# Mutating a minibinder against a Digenea C2 domain-containing protein

The target is a C2 domain-containing protein from Digenea.

Target sequence: MYSLEVLVKEAVNLPNVEITGKSDPYVIVGFQGTTEKTKVIEDCLDPKWNETLKIDLKGKPLVASDVLLFTIKDKDKVSADKFMGSVEVPLRGLLTGSGELSSKLVLKNKKGQDTLVSDGFLYIAICYL

Starting minibinder sequence: GKPLTEKELVKYAKLFVEKNYDEELKELEKEAESEDEVKDFIKFTKAFMKGKMPVRDQLNIFENLFFDYLDDFEEFVKENQ

Here is the predicted structure of the unmutated complex.
Amino acid sequence: MYSLEVLVKEAVNLPNVEITGKSDPYVIVGFQGTTEKTKVIEDCLDPKWNETLKIDLKGKPLVASDVLLFTIKDKDKVSADKFMGSVEVPLRGLLTGSGELSSKLVLKNKKGQDTLVSDGFLYIAICYL
Amino acid sequence: GKPLTEKELVKYAKLFVEKNYDEELKELEKEAESEDEVKDFIKFTKAFMKGKMPVRDQLNIFENLFFDYLDDFEEFVKENQ
């Protein structure tokens, strides 16, 4: 009966990880081993998905230690998809107030550290039902 | 000192690859029947070294390719400034 509705709004200033042209980004939202994915937006470093993903909590309410992992990848038709950035979002803020949060998230590398060049941003909203 | 520009940082990144991985790349190329992941690594490293894309894109590609060695790269930069 419990779920999260995750609005993946847009990203800004994504790193281009293609040799030619621009990356084709999509977002993977992970929760405790399950994932949901946005559609791919081709040839764009400032994609606007405006897509709502539903995460089924399988009858278990959130706890304060719960997090969502957002990973942005470049879809590659020939080679493996390339990492573009990630960020963990603590969900404890959903346990108080309206059960909603809206965030501008600073994208990090695979180890959760700043990237070499510049930060991309991911804009999301989450509703706890 | 002065903060490094992206152009200067790319210069160090290319020196780092030359000094630490040039021979490894040669050995990987000899295995022409390599896995797709290895072929992809070789392709992108060569593209990075040629530098026919904007400097910022070169750094993004370098970070993806050599993520596991970024601490070593940072130390390399400090020692060569």
């Amino acid at each position: 009966m419990y779920s999260l509705e995750v609005l993946v709004k847009e990203a800004v200033n994504l790193p281009n990880v293609e040799i030619t042209g621009k990356s084709d980004p999509y977002v993977i939202v992970g929760f405790q081993g399950t994932t949901e994915k946005t559609k791919v937006i081709e040839d764009c470093l400032d994609p606007k998905w405006n897509e709502t993903l539903k995460i089924d909590l399988k009858g278990k309410p959130l706890v304060a230690s719960d997090v969502l992992l957002f990973t942005i990848k470049d879809k590659d038709k020939v080679s493996a998809d390339k990492f573009m950035g990630s960020v963990e979002v603590p969900l404890r803020g959903l346990l108080t107030g309206s059960g909603e949060l809206s965030s501008k998230l600073v994208l990090k590398n695979k180890k959760g550290q700043d990237t070499l060049v510049s930060d991309g941003f991911l804009y999301i909203a989450i509703c706890y039902l | 000192g002065k903060p490094l520009t992206e152009k200067e940082l790319v210069k160090y990144a290319k020196l780092f690859v030359e000094k630490n991985y040039d021979e490894e790349l040669k050995e990987l190329e000899k295995e022409a029947e390599s896995e797709d992941e290895v072929k992809d690594f070789i392709k992108f490293t060569k593209a990075f070294m040629k530098g026919k894309m904007p400097v910022r894109d070169q750094l993004n590609i370098f970070e993806n390719l050599f993520f596991d060695y970024l601490d070593d790269f940072e130390e390399f930069v400090k020692e060569n400034q």

All structures and outcomes here are computed predictions, not measurements, and real binding may differ.

## Glu6Ala/Asp57Glu/Asn60Gln/Glu63Gln

In the starting binder, the first incumbent, Glu6 grazes target Val117, Asp57 hydrogen-bonds to target Asn16, and Asn60 rests on target Pro15. Binder Glu63 lies against target Thr115 and Leu116 and hydrogen-bonds to the Leu116 backbone. Is Glu6Ala/Asp57Glu/Asn60Gln/Glu63Gln an upgrade for binding?

No, it is predicted to be a large downgrade. The variant cannot be placed reliably on the target. Even conservative changes in length or charge may upset a close polar fit, though no single mutation can be blamed.

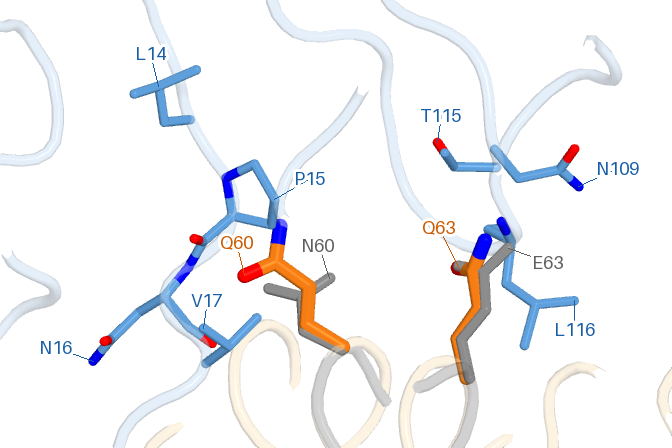
Glu63Gln and Asn60Gln overlaid on the incumbent's pose, with old side chains gray, new ones orange and target residues, including Pro15, Thr115 and Leu116, blue. The close-ups each come from a single predicted structure, whose polar contacts are dashed; the discussion ignores those that don't recur across predictions.

## Glu6Ser/Arg56His/Phe62Tyr/Glu63Trp

Binder Arg56 leans on target Val117, which binder Glu6 brushes, and hydrogen-bonds to target Ser118. Binder Phe62 and Glu63 both meet target Leu116. How does Glu6Ser/Arg56His/Phe62Tyr/Glu63Trp bind compared with the incumbent?

It is expected to bind far more weakly. No dependable arrangement of the complex emerges. One possibility is that the new side chains fit poorly against the target loop carrying Leu116 and Val117.

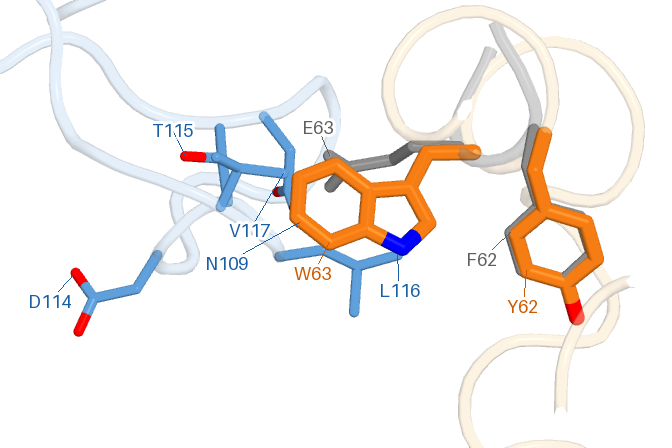
Glu63Trp and Phe62Tyr superimposed on the incumbent's pose, near target Thr115, Leu116 and Val117.

## Asp40Tyr/Asp57His/Glu63Leu/Phe67Glu

Binder Asp40 hydrogen-bonds to target Ser79 and forms a salt bridge with target Lys82. Binder Asp57 and Glu63 bond to target Asn16 and Leu116 respectively, while binder Phe67 covers target Asn109, Lys110 and Lys111. Could Asp40Tyr/Asp57His/Glu63Leu/Phe67Glu weaken the interaction?

Yes, it is predicted to weaken it. Binder His57 adds a bond to the target's Glu18 backbone, and Glu67 pairs with target Lys110 but loses its other neighbours. Binder Tyr40 and Leu63 touch the target without the old polar bonds, and binder Arg56 and Phe62 lose their packing. These losses apparently outweigh the gains.

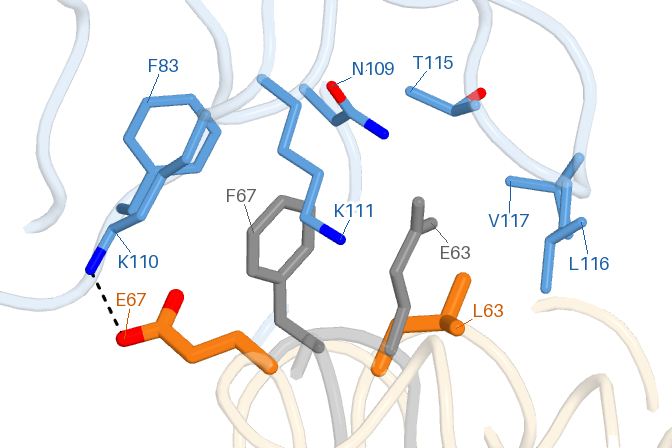
Glu63Leu and Phe67Glu with target Lys110, Leu116 and Val117.

## Lys43Trp/Leu59Trp

Lys43, on the binder's second helix, lies against target Ile19, and Leu59, on its third, against target Val117. Is Lys43Trp/Leu59Trp an upgrade over the incumbent?

No, the prediction is a steep downgrade, and the binder's position becomes uncertain. Both target partners are hydrophobic, but tryptophan may be too bulky at one or both sites.

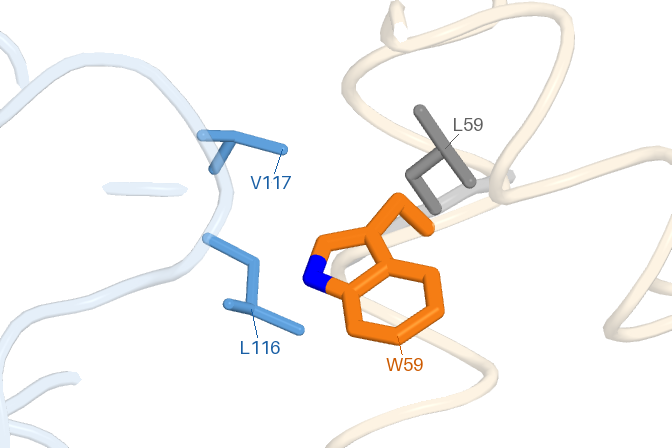
Leu59Trp beside target Leu116 and Val117.

## Arg56Lys/Glu63Ala

Binder Arg56 contacts target Val117 and Ser118, and binder Glu63 contacts Thr115 and Leu116 on the same target loop. How does Arg56Lys/Glu63Ala bind relative to the incumbent?

Its modelled binding is much weaker, with no trustworthy placement. Lysine keeps the charge but lacks arginine's broad hydrogen-bonding group, and an alanine side chain cannot bond to a backbone. Either change could loosen the hold on this loop.

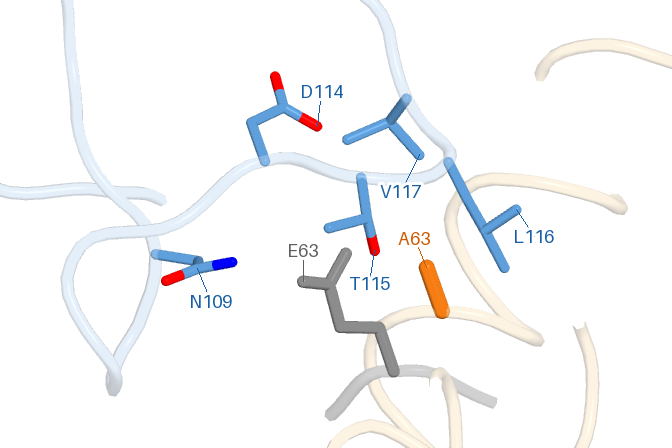
Glu63Ala with target Asn109, Thr115 and Leu116.

## Ile61Leu/Glu63Tyr

On the binder's third helix, Ile61 sits against target Val17 and Glu63 bonds to the target's Leu116 backbone. Could Ile61Leu/Glu63Tyr weaken the interaction?

Yes, it is expected to weaken it severely. The complex is too uncertain to show new contacts. Replacing a carboxylate with a large ring is a plausible cause, although leucine's different branching could also matter.

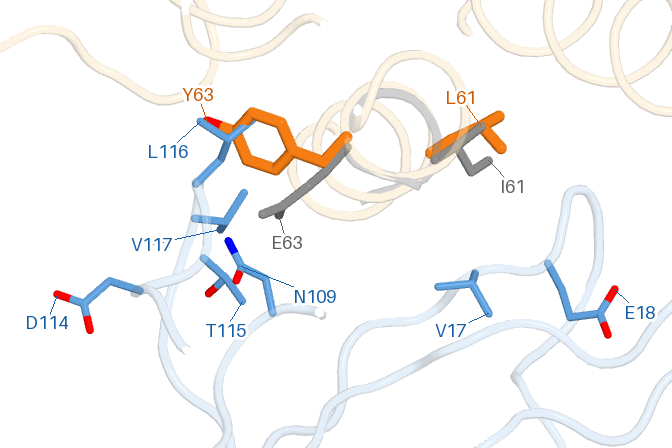
Glu63Tyr and Ile61Leu overlaid on the incumbent's pose, near target Val17, Thr115 and Leu116.

## Phe44Asp/Asn64Phe

Binder Phe44 rests against target Ile19 and Lys82, and binder Asn64 hydrogen-bonds to the backbone of target Phe83. Is Phe44Asp/Asn64Phe an upgrade for binding?

No, it is a predicted downgrade. Binder Asp44 retains only target Ile19, while Phe64 trades the backbone bond for contact with target Lys82. Other losses include binder Asp40's salt bridge to that lysine. The target strand seems to prefer an aromatic ring at binder position 44, a small polar group at 64, or both.

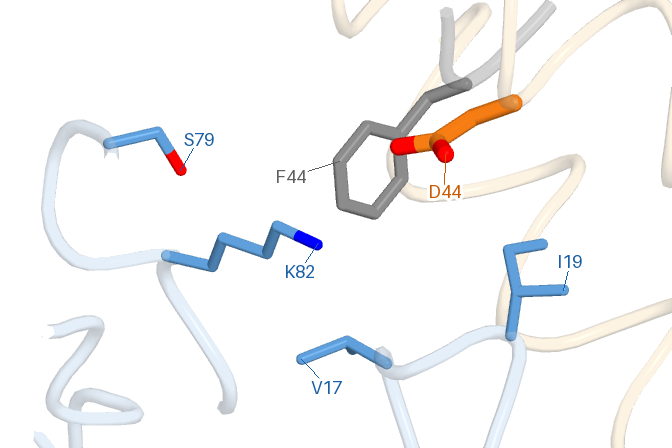
Phe44Asp with target Ile19 and Lys82.

## Glu6Asp/Ala47Leu/Arg56Asn/Glu63Val

Binder Ala47 touches target Ile19. Binder Arg56 and Glu63 hold the target loop from Thr115 to Ser118, with binder Glu6 at its fringe. How does Glu6Asp/Ala47Leu/Arg56Asn/Glu63Val bind compared with the incumbent?

It is computed to bind far more weakly and finds no convincing position. The shorter side chains may fail to reach the loop, or leucine may crowd target Ile19.

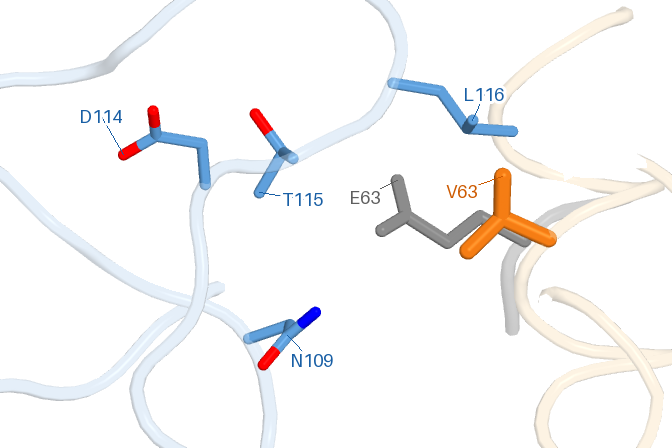
Glu63Val superimposed on the incumbent's pose, beside target Asn109, Thr115 and Leu116.

## Asp40Lys/Arg56Leu/Glu63Ser/Leu70Phe

Binder Asp40 pairs with target Lys82, and Arg56 bonds to target Ser118. Binder Glu63 bonds to target Leu116, which binder Leu70 only skims. Could Asp40Lys/Arg56Leu/Glu63Ser/Leu70Phe weaken the interaction?

Yes, predicted binding falls sharply, leaving no reliable complex to inspect. A positive charge beside target Lys82 could be repulsive, and the side chains that bonded to the loop are replaced at the same time.

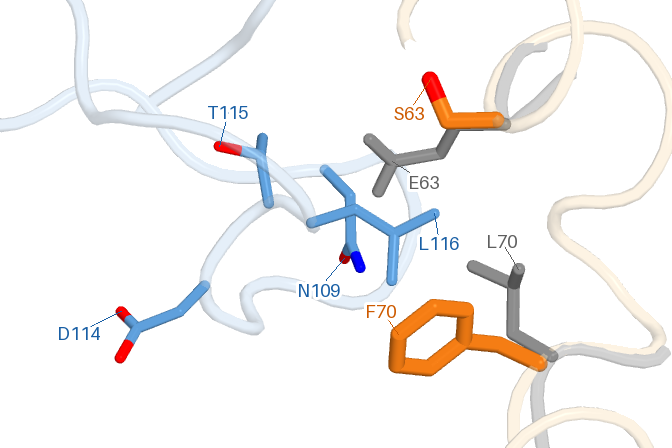
Glu63Ser and Leu70Phe overlaid on the incumbent's pose, near target Thr115 and Leu116.

## Phe44Tyr/Asp57Asn

Binder Phe44 contacts target Ile19 and Lys82, and binder Asp57 hydrogen-bonds to target Asn16. Is Phe44Tyr/Asp57Asn an upgrade over the incumbent?

Yes, it is a predicted upgrade and becomes the incumbent. Binder Tyr44 keeps the ring's contacts and adds a hydrogen bond to target Glu18. Binder Asn57 still touches target Asn16 but now bonds to the Glu18 backbone. The pair probably helps by engaging this acidic target residue and removing a nearby negative charge, with little change in shape.

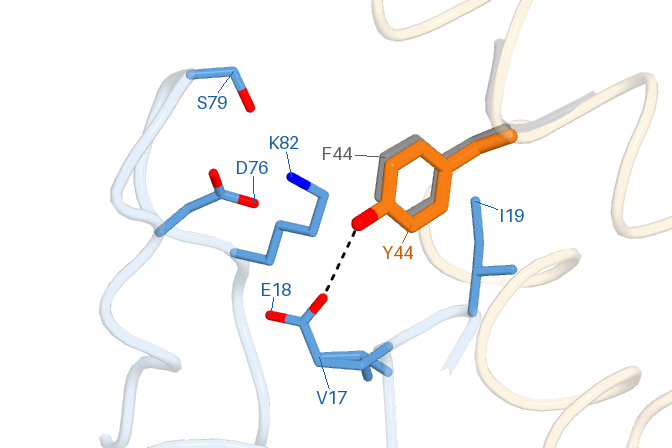
Phe44Tyr with target Glu18, Ile19 and Lys82.

## Asp40Gln/Asn57His/Glu63Ile/Asp71Glu

Binder Asp40 bonds to target Ser79 and Lys82 but lies near the like-charged target Asp76. Binder Asn57 and Glu63 bond to the target backbone at Glu18 and Leu116, and binder Asp71 grazes target Lys111. How does Asp40Gln/Asn57His/Glu63Ile/Asp71Glu bind by comparison?

It is predicted to bind much more weakly, and the binder shifts. Binder His57 keeps asparagine's contacts and Glu71 gains a salt bridge to target Lys111. However, binder Gln40 hardly reaches the target and Ile63 loses the backbone bond, which probably costs more.

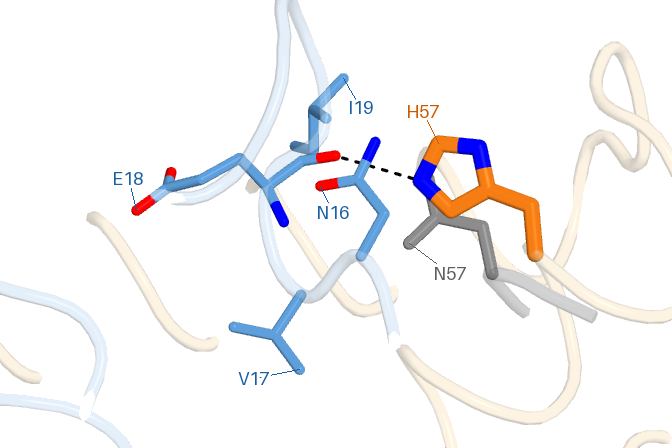
Asn57His beside target Asn16 and Glu18.

## Lys50Ala/Phe67Trp

Binder Lys50 makes no lasting target contact, while Phe67, in a binder loop, lies across target Asn109, Lys110 and Lys111. Could Lys50Ala/Phe67Trp weaken the interaction?

That is unlikely: it is expected to strengthen it, and both mutations are carried forward. Binder Trp67 rests on target Lys110 and Lys111, Glu63 gains a hydrogen bond to target Asn109, and Asn64 settles against target Phe83, although binder Tyr44 loses its bond to target Glu18. The broader ring may suit the lysines' hydrocarbon stems, but Lys50Ala could also contribute.

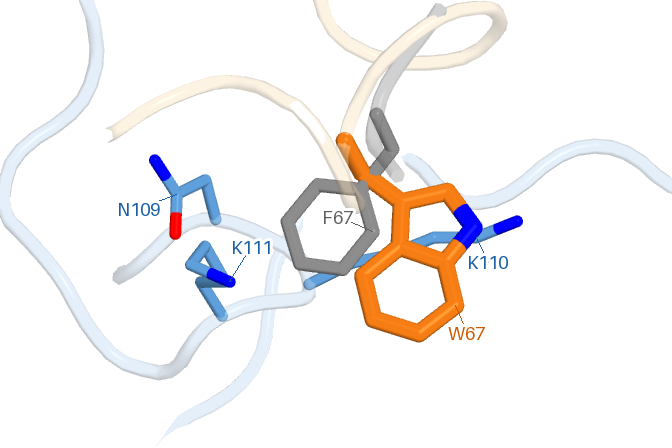
Phe67Trp with target Asn109, Lys110 and Lys111.

## Asn57Lys/Ile61Ala

Binder Asn57 touches target Asn16 and bonds to the Glu18 backbone, while binder Ile61 covers target Val17 between them. Is Asn57Lys/Ile61Ala an upgrade for binding?

No, it is modelled as a major downgrade, without a well-defined binding position. Alanine probably leaves target Val17 poorly covered, and a long, charged lysine may not reproduce asparagine's fit.

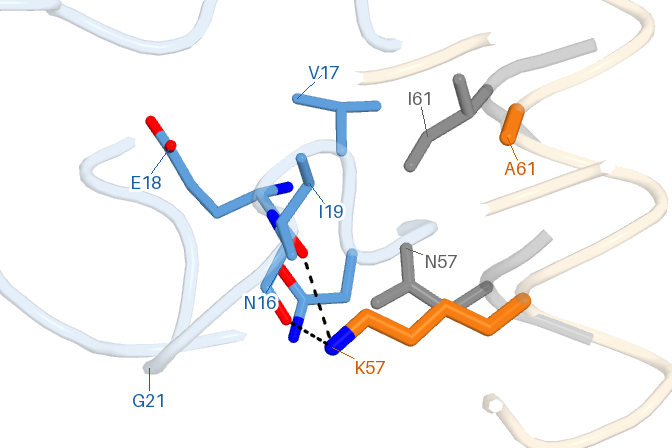
Asn57Lys and Ile61Ala near target Asn16, Val17 and Glu18.

## Arg56Asn/Asp71Lys

In the incumbent, Arg56 leans on target Val117 and Asp71 hydrogen-bonds to target Gln113. How does Arg56Asn/Asp71Lys bind by comparison?

It is expected to bind more weakly. Binder Asn56 only brushes target Val117, Lys71 finds no consistent partner, and Glu63 loses its packing against target Asn109. Shorter reach at position 56, reversed charge near the target's lysines, or both may be responsible.

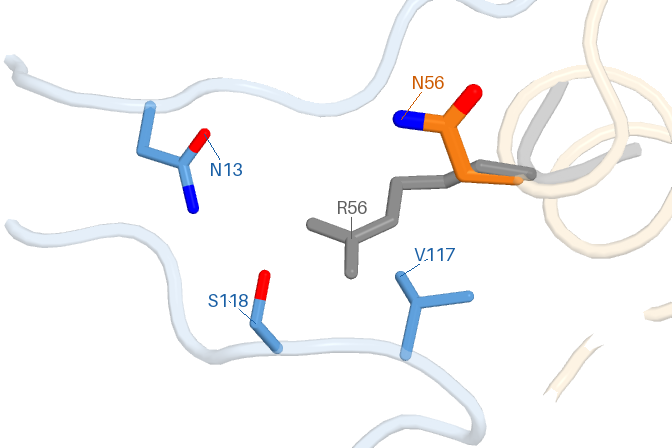
Arg56Asn with target Val117 and Ser118.

## Asp40Glu/Phe73Met

Binder Asp40 bonds to the target's Ser79, Lys82 and Ala80 backbone. Phe73, on the binder's fourth helix, touches target Leu116. Could Asp40Glu/Phe73Met weaken the interaction?

Yes, the prediction is weaker binding. Binder Glu40 keeps the salt bridge but loses the bond to target Ala80 and lies near the acidic target Asp76. Binder Met73 makes no stable contact. The longer acid may fit less neatly, and the missing ring may leave target Leu116 less enclosed.

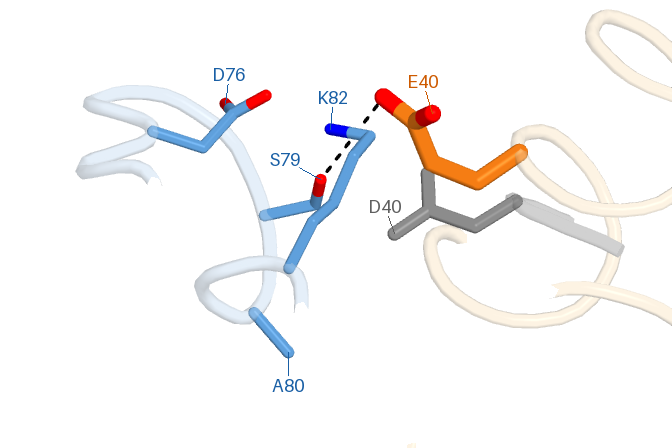
Asp40Glu among target Asp76, Ser79, Ala80 and Lys82.

## Asp40Glu/Glu63His/Asp68Glu/Asp71Asn

Binder Asp40 engages target Ser79, Ala80 and Lys82, and Glu63 bonds to the target's Asn109 and Leu116 backbone. Binder Asp68 skims target Lys111, and Asp71 bonds to target Gln113. Is Asp40Glu/Glu63His/Asp68Glu/Asp71Asn an upgrade?

No, it is a large computed downgrade. Binder His63 keeps the same neighbours without the hydrogen bonds, Asn71 disengages, and Glu40 again lies near target Asp76. A new backbone hydrogen bond between binder Glu68 and target Lys111 does not compensate. This suggests, without isolating it, that filling the space at position 63 is not enough.

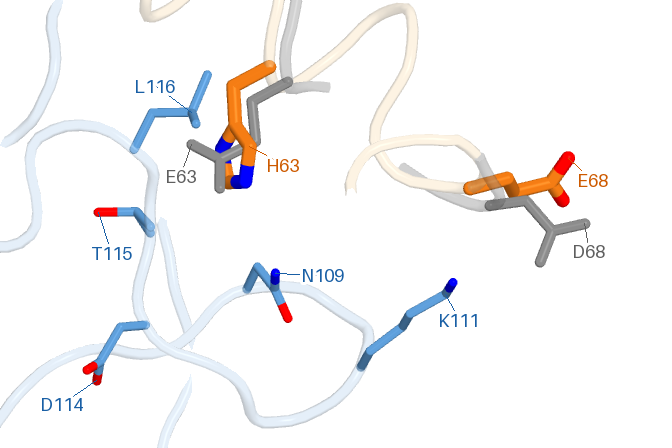
Glu63His and Asp68Glu with target Asn109, Lys111 and Leu116.

## Tyr44Asn/Ala47Met/Arg56Ile/Asn64Tyr

Binder Tyr44 and Ala47 meet target Ile19, with the tyrosine also reaching target Lys82. Binder Arg56 touches target Val117, and Asn64 bonds to the target's Phe83 backbone. How does Tyr44Asn/Ala47Met/Arg56Ile/Asn64Tyr bind relative to the incumbent?

Its predicted binding is far weaker. Binder Met47 and Ile56 keep their partners, but Asn44 scarcely reaches the target and Tyr64 leaves target Phe83 for Lys82. As with Phe44Asp/Asn64Phe, binder Asp40 loses its salt bridge, suggesting that removing the ring at 44 while adding one at 64 disturbs this patch.

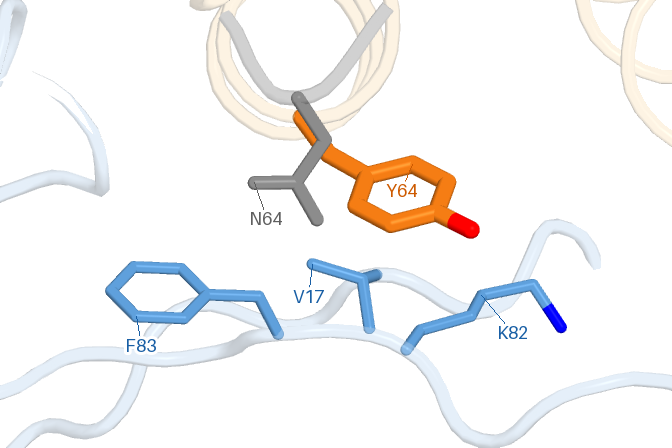
Asn64Tyr beside target Val17, Lys82 and Phe83.

## Asn60Phe/Trp67Glu

Binder Asn60 rests on target Pro15 and bonds to the target's Asn16 backbone, while binder Trp67 covers target Lys110 and Lys111. Could Asn60Phe/Trp67Glu weaken the interaction?

Yes, it is expected to weaken it greatly. Binder Phe60 touches target Pro15 and Val117 but gives up the backbone bond. Binder Glu67 forms a salt bridge with target Lys110 but leaves Lys111, and binder Glu63 loses target Asn109. An exposed charge pair and extra hydrophobic contact seem poor replacements for the tryptophan and the hydrogen bonds.

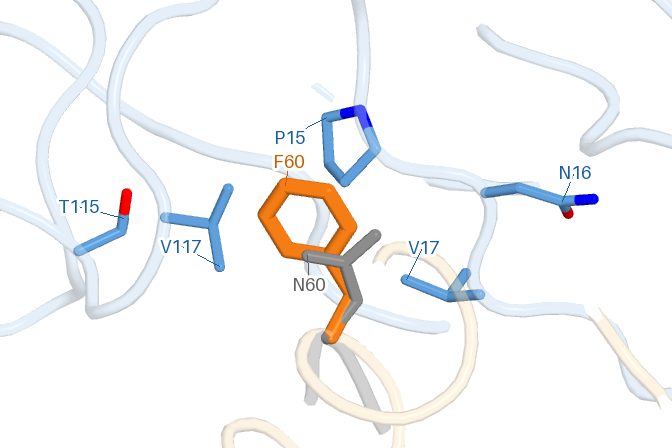
Asn60Phe with target Pro15, Asn16 and Val117.

## Leu15Glu/Glu24Lys/Asp72Glu/Glu74Lys

Leu15 and Glu24 lie on the binder's first helix, and Asp72 and Glu74 on its fourth. None consistently touches the target. Is Leu15Glu/Glu24Lys/Asp72Glu/Glu74Lys an upgrade for binding?

Yes, it is a predicted upgrade, and all four mutations are kept. Binder Lys74 hydrogen-bonds to target Gln113, while the others stay out of the interface. That bond may help, but the contacts do not reveal what the other mutations contribute.

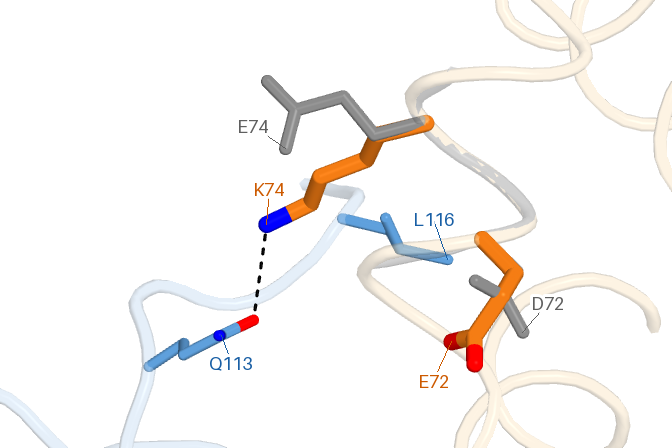
Glu74Lys and Asp72Glu with target Gln113 and Leu116.

## The resulting design

The best design overall carries Leu15Glu/Glu24Lys/Phe44Tyr/Lys50Ala/Asp57Asn/Phe67Trp/Asp72Glu/Glu74Lys. It is predicted to bind far better than the starting binder, with a confidently modelled interface.

Final sequence: GKPLTEKELVKYAKEFVEKNYDEKLKELEKEAESEDEVKDFIKYTKAFMAGKMPVRNQLNIFENLFWDYLDEFKEFVKENQ

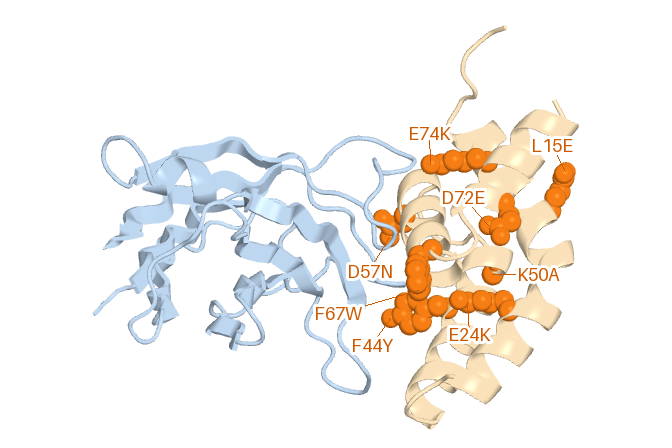
The whole final complex, with the target pale blue, the binder pale orange and side chains that differ from the start as orange spheres.

## What this target wants from a binder

The predictions favor a third helix whose polar side chains reach the target's backbone: binder Asn57 to target Glu18, Asn60 to target Asn16, Glu63 to target Leu116 and Asn64 to target Phe83. Every variant replacing binder Glu63 fares worse, although none changes it alone.

Around these bonds, they favor close packing. Binder Tyr44 and Ala47 meet target Ile19, Ile61 meets target Val17, Arg56 and Leu59 meet target Val117, and Phe62 and Phe73 meet target Leu116. At the edges, they favor a short acid at binder position 40 for target Lys82, a broad aromatic ring at 67 for target Lys110 and Lys111, and hydrogen-bonding partners for target Gln113, such as binder Asp71 and Lys74.

Because the mutations come in groups, the cautions are inferences. On the binder, the predictions disfavor trading backbone hydrogen bonds for bulk, removing the rings at 44, 67 or 73, and placing tryptophans at both 43 and 59. They favor modest changes that preserve the central contacts over new salt bridges gained at their expense.